Engineer: The target is a GIY-YIG domain-containing protein, or one domain of it: MRYSYVYILTNEINTVLYIGVTDNLIKRIYQHKMKVVSGFTSKYNVNKLVYYEIYEDIIEAIKREKQLKNWHREWKINLIKRNNPDFNDLHDSLL

The starting nanobody, numbered sequentially along its chain, is: QVQLVESGGGLVQAGGSLKVSCAASGRILRLLPVAWFRQAPGKEREFVSGISVLGSTEYADSVKGRFTISRDNTKNTVSLQMDSLKPEDTAVYYCAASRRPQRPSSDPEDYDYWGQGTQVTVSS

Analyst: All structures and binding changes here are computed, and none is confirmed by measurement.

Engineer: The first round is p.Leu32Met in CDR1, where leucine rests against target Ile54. Does the variant bind more tightly than the starting design?

Analyst: Yes, it is predicted to, and it becomes the reference. Methionine keeps that contact, and binder Leu31 gains packing on target Tyr52. The flexible side chain may help the loop settle.

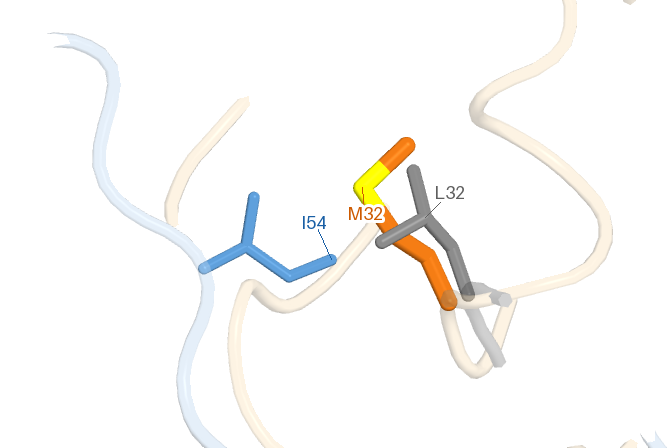
The p.Leu32Met edit beside target Ile54, with the old side chain gray, the new one orange and target residues blue. Throughout, dashed lines are the polar contacts of just the one model drawn; the description keeps to bonds found in a majority of the models.

Engineer: CDR3's Arg99 packs against target Ile54, and their backbones hydrogen-bond. How does p.Arg99Thr affect the bound state?

Analyst: It is essentially unaltered in the prediction, so the reference stays. Threonine preserves both interactions, which apparently need no positive charge.

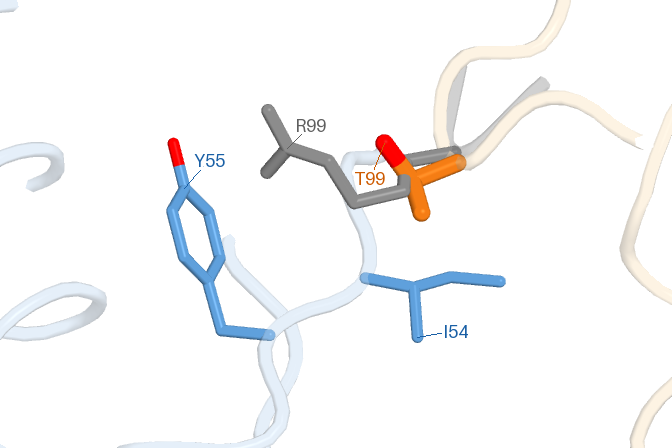
The p.Arg99Thr edit with target Ile54 and Tyr55.

Engineer: Is p.Arg99Gln/p.Arg103Lys worth synthesizing for tighter binding? Arg99 holds target Ile54, while Arg103, also in CDR3, touches target Pro85.

Analyst: No, it is predicted to bind worse. Gln99 trades packing on Ile54 for another hydrogen bond to its backbone, and Lys103 shifts to target Asn83. Lost packing may matter, but neither edit is isolated.

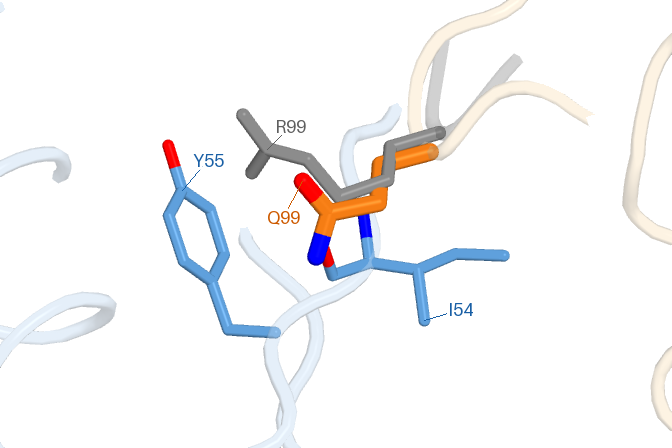
The p.Arg99Gln edit with target Ile54 and Tyr55.

Engineer: CDR1's Leu31 contacts target Tyr5, Tyr52 and Leu94, and CDR2's Leu54 contacts target Asn88 and Leu90. Does p.Leu31Ile/p.Leu54Phe weaken or strengthen binding?

Analyst: It weakens predicted binding. Ile31 keeps a backbone hydrogen bond to Tyr52 but packs on target Ile54 instead, while Phe54 keeps leucine's partners. Either new shape could fit less well.

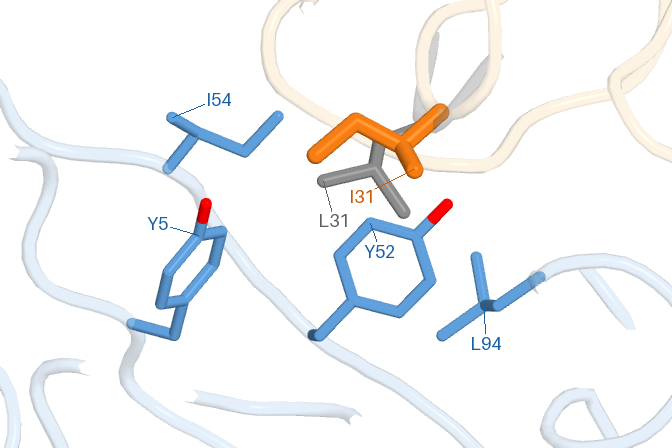
The p.Leu31Ile edit with target Tyr5, Tyr52, Ile54 and Leu94.

Engineer: CDR2's Val53 grazes target Tyr52, Leu90 and Ser93. CDR3's Arg100 forms a salt bridge with target Glu53, near the like-charged target Arg64. Is binding better with p.Val53Tyr/p.Arg100Tyr?

Analyst: No, it is predicted to be far worse. No reliable pose emerges, so I cannot read new contacts or separate the edits.

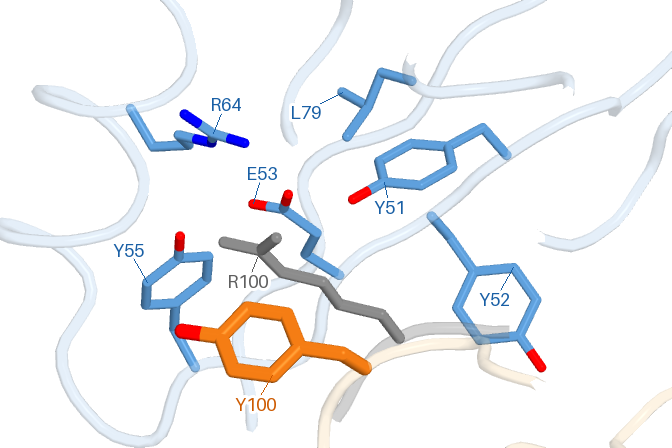
The p.Arg100Tyr edit amid target Tyr51, Tyr52, Glu53 and Arg64.

Engineer: CDR1's Ile28 lies against target Tyr3, Tyr5 and Ile54. Does p.Ile28Thr make the association less stable?

Analyst: Yes, the modelled association is less stable. Of those partners, threonine keeps only Tyr3. It is probably too small and polar to cover this hydrophobic patch.

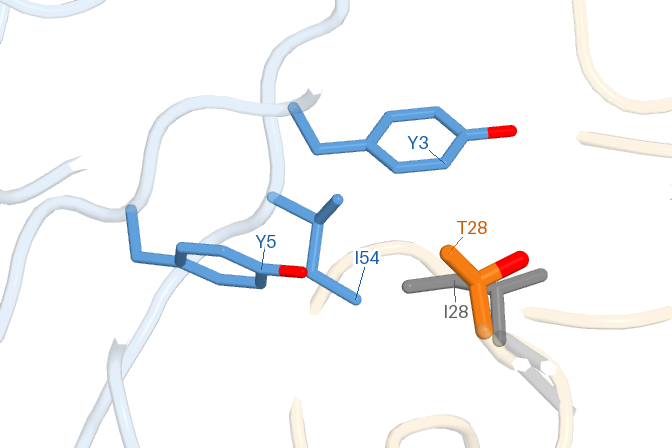
The p.Ile28Thr edit with target Tyr3, Tyr5 and Ile54.

Engineer: Does p.Arg100Tyr alone, replacing the salt bridge partner of target Glu53, bind more tightly than the reference?

Analyst: No, about as tightly in the prediction, so it is not kept. Tyrosine still packs on Glu53, and relief from target Arg64's repulsion may offset the lost bridge. That casts suspicion on binder Tyr53 in the earlier pair.

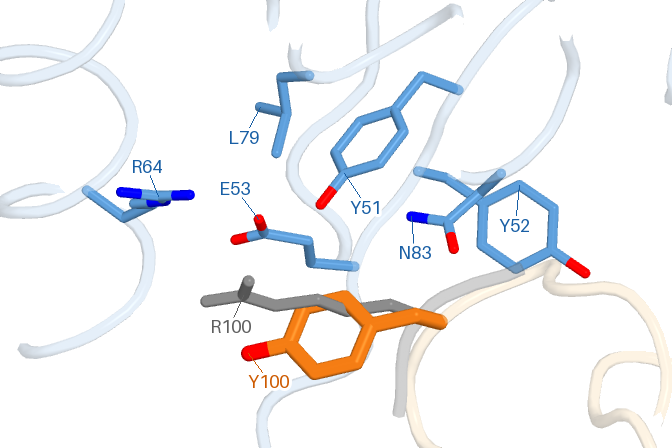
The p.Arg100Tyr edit with target Tyr51, Glu53, Arg64 and Asn83.

Engineer: CDR1's Arg30 hydrogen-bonds to target Leu94's backbone. CDR3's Pro101 packs on target Tyr51, Tyr52 and Leu90, and its backbone bonds to target Asn83. What does p.Arg30Lys/p.Pro101Met do to the bound state?

Analyst: It is predicted to stabilise it, and both edits enter the reference. Lys30 keeps the bond, while Met101 packs only on Asn83. Binder Arg100 exchanges its salt bridge for a backbone bond to Tyr51, and binder Gln102 packs there too. Removing proline may let CDR3 reseat, though neither edit can claim the credit alone.

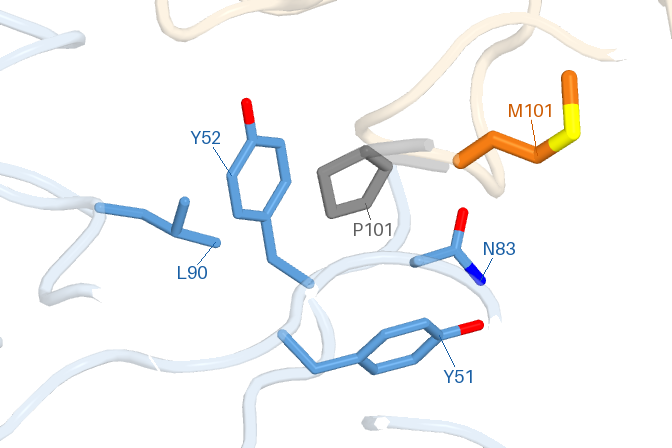
The p.Pro101Met edit with target Tyr51, Tyr52, Asn83 and Leu90.

Engineer: Binder Val53 still only brushes target Tyr52, Leu90 and Ser93. Is p.Val53Tyr worth making by itself?

Analyst: No, it is expected to bind far worse, with no credible pose. Light contact need not mean spare room: the ring may crowd the target or distort the binder's loops.

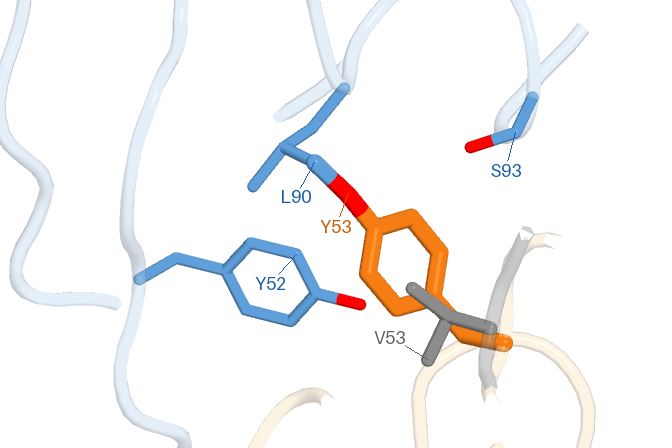
The p.Val53Tyr edit with target Tyr52, Leu90 and Ser93.

Engineer: Binder Arg99 now bonds to target Ile54 and packs on it and Tyr55. Binder Arg100 bonds to target Tyr51 and packs on Glu53. Does p.Arg99Phe/p.Arg100Pro weaken or strengthen binding?

Analyst: It greatly weakens predicted binding, leaving the pose unresolved. Proline restricts the backbone and lacks an amide hydrogen, which could disrupt bonding along the target strand, but phenylalanine may contribute too.

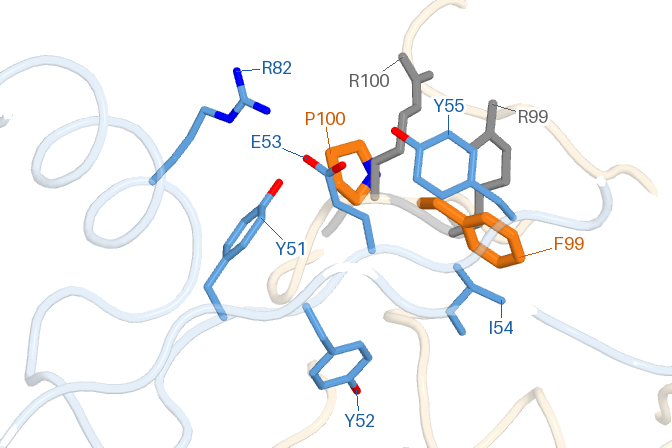
The p.Arg99Phe/p.Arg100Pro edits along target Tyr51 to Tyr55.

Engineer: Binder Lys30 bonds to target Leu94's backbone, while CDR3's Asp110 has no lasting target contact. Is binding better with p.Lys30Arg/p.Asp110Phe?

Analyst: No, the prediction is far worse. Arg30 keeps the bond, and Phe110 finds no steady partner. Elsewhere contacts shuffle, with binder Arg99 losing target Tyr55. An indirect effect on CDR3 is possible, but the contacts do not explain so large a drop.

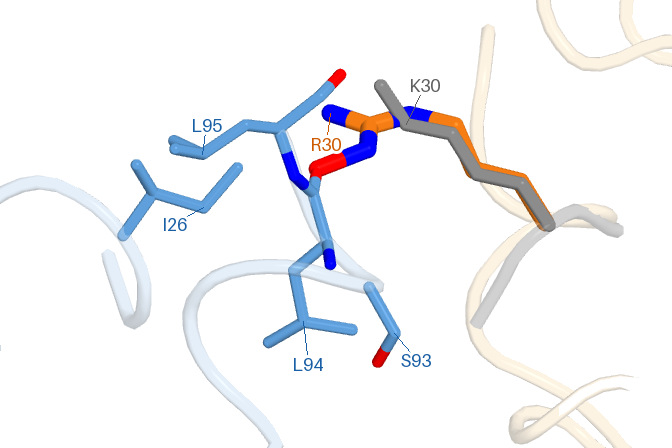
The p.Lys30Arg edit with target Ile26, Ser93, Leu94 and Leu95.

Engineer: Does p.Arg99Val make the association less stable, given this arginine's contacts with target Ile54 and Tyr55?

Analyst: Yes, in the prediction. Valine keeps the backbone pairing and packing with Ile54 but loses the side-chain hydrogen bond and Tyr55. Threonine was tolerated when arginine made neither contact, so length and polarity may matter more in this reference.

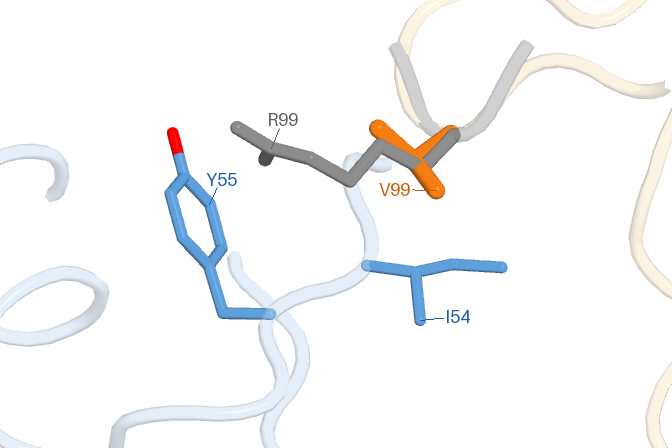
The p.Arg99Val edit with target Ile54 and Tyr55.

Engineer: Does p.Val53Phe, at the binder valine skimming target Tyr52, Leu90 and Ser93, give tighter binding than the reference?

Analyst: No, predicted binding is far weaker, without a dependable pose. Phenylalanine fares like tyrosine, suggesting that the trouble is the ring's bulk rather than the hydroxyl.

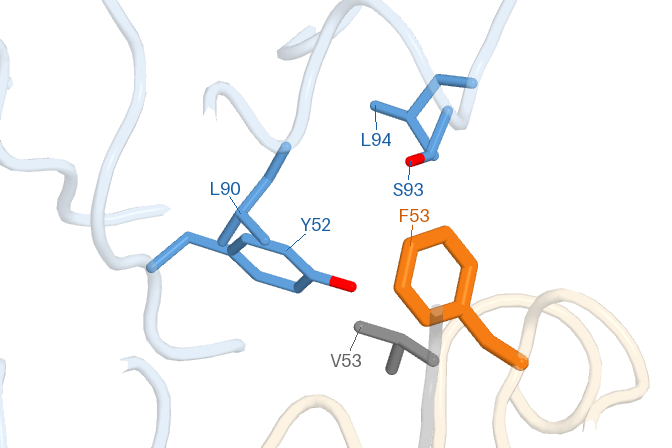
The p.Val53Phe edit with target Tyr52, Leu90, Ser93 and Leu94.

Engineer: In this reference, binder Ile28 touches just target Tyr3. How does p.Ile28Tyr affect the bound state?

Analyst: The modelled bound state is destabilised. Tyrosine keeps Tyr3, but binder Met32 loses target Ile54 and binder Arg99 loses target Tyr55. The ring may displace its neighbours, so a mid-sized hydrophobic residue seems to fit best.

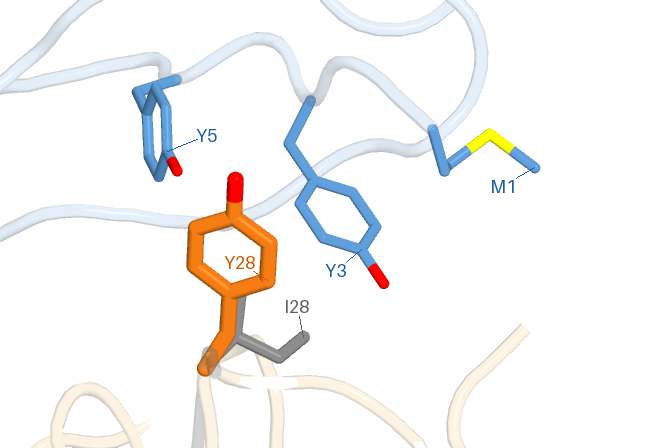
The p.Ile28Tyr edit with target Met1, Tyr3 and Tyr5.

Engineer: Binder Leu54 meets target Asn88 and Leu90, and binder Arg100 meets target Tyr51 and Glu53. Is p.Leu54Phe/p.Arg100Tyr worth synthesizing?

Analyst: No, it is expected to bind far worse. Phe54 loses Asn88, Tyr100 loses the backbone bond to Tyr51, and binder Gln102 also leaves Tyr51. Phe54 appears in two weaker pairs but never alone, and Tyr100 was neutral only before CDR3 changed, so either could be responsible.

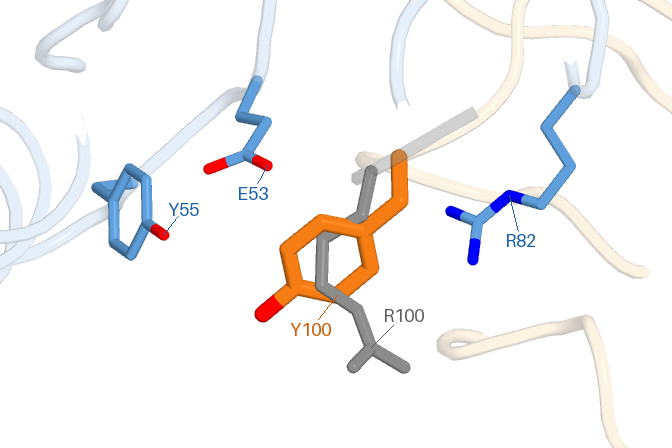
The p.Arg100Tyr edit with target Glu53, Tyr55 and Arg82.

Engineer: Binder Arg103 bonds to target Arg82's backbone and packs on target Asn83 and Pro85. Does p.Arg103Phe weaken or strengthen binding?

Analyst: It strengthens predicted binding and joins the reference. Phe103 packs on target Asn83, Asn84 and Leu90, and its backbone bonds to Asn83. Covering Leu90 with a ring plausibly outweighs the losses, including binder Lys30's bond to target Leu94.

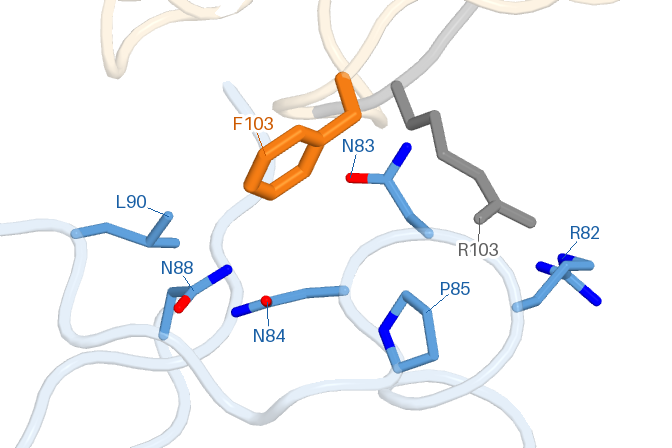
The p.Arg103Phe edit with target Arg82, Asn83, Asn84, Pro85 and Leu90.

Engineer: Binder Met101 lies on target Asn83, and binder Phe103 spans target Asn83, Asn84 and Leu90. Is binding better with p.Met101Phe/p.Phe103Trp?

Analyst: No, it is computed to be far worse. Trp103 keeps the same partners and Phe101 adds target Arg82, while binder Arg100 loses target Glu53. The extra bulk may strain the loop, though the contacts single out neither edit.

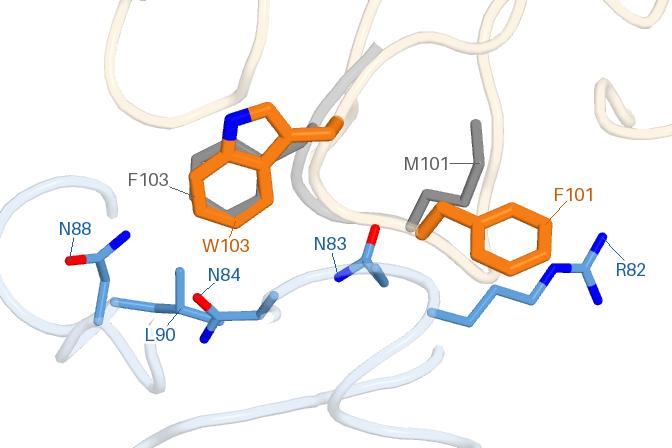
The p.Met101Phe/p.Phe103Trp edits with target Arg82, Asn83, Asn84 and Leu90.

Engineer: Binder Gln102 bonds to target Tyr52's backbone and to target Asn83, and packs on Tyr52 and Leu90. Does p.Gln102Ile make the association less stable?

Analyst: Yes, much less stable in the prediction. Isoleucine packs on all these residues but makes neither hydrogen bond, and binder Phe103 loses its bond to Asn83. Glutamine's amide probably anchors the loop in a way hydrophobic packing cannot replace.

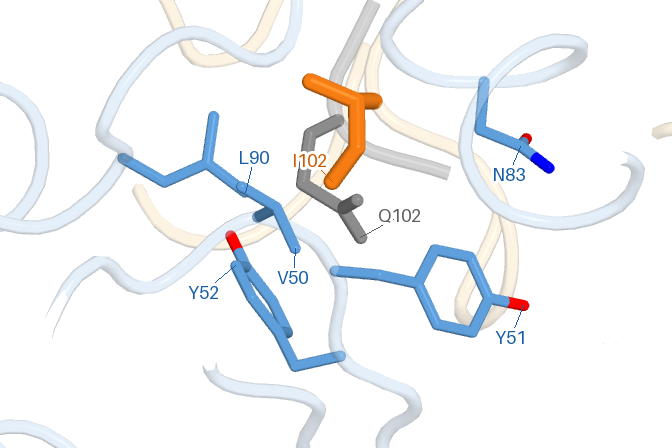
The p.Gln102Ile edit with target Tyr51, Tyr52, Asn83 and Leu90.

Engineer: Which design comes out best overall?

Analyst: The one carrying p.Arg30Lys/p.Leu32Met/p.Pro101Met/p.Arg103Phe. It is predicted to bind far better than the start, with a confidently modelled interface: QVQLVESGGGLVQAGGSLKVSCAASGRILKLMPVAWFRQAPGKEREFVSGISVLGSTEYADSVKGRFTISRDNTKNTVSLQMDSLKPEDTAVYYCAASRRMQFPSSDPEDYDYWGQGTQVTVSS

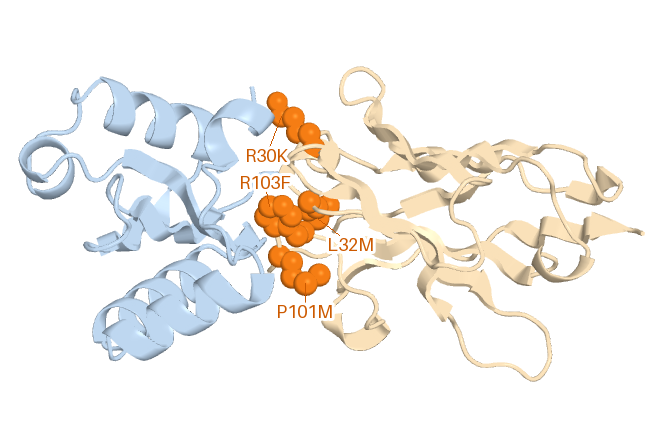
The final complex, with the target pale blue, the binder pale orange and side chains that differ from the start as orange spheres.

Engineer: What does this target want from a binder?

Analyst: The predictions favor hydrogen bonds along the target strand from Tyr51 to Ile54, flanked by hydrophobic packing. On one side, binder Ile28, Leu31 and Met32 cover target Tyr3, Tyr5, Tyr52 and Ile54 with aliphatic side chains. On the other, binder Leu54 and the ring of Phe103 cover target Leu90, with Met101 against target Asn83.

Between them, the binder does best with a long, polar Arg99, an available backbone at 100 and glutamine's amide at 102. A salt bridge to target Glu53 appears dispensable.

The predictions argue against aromatics at binder positions 28 and 53, threonine at 28, valine at 99 and isoleucine at 102. Phenylalanine at 54 or 110, proline at 100 and added bulk at 101 and 103 are also suspect, though only on the evidence of paired edits.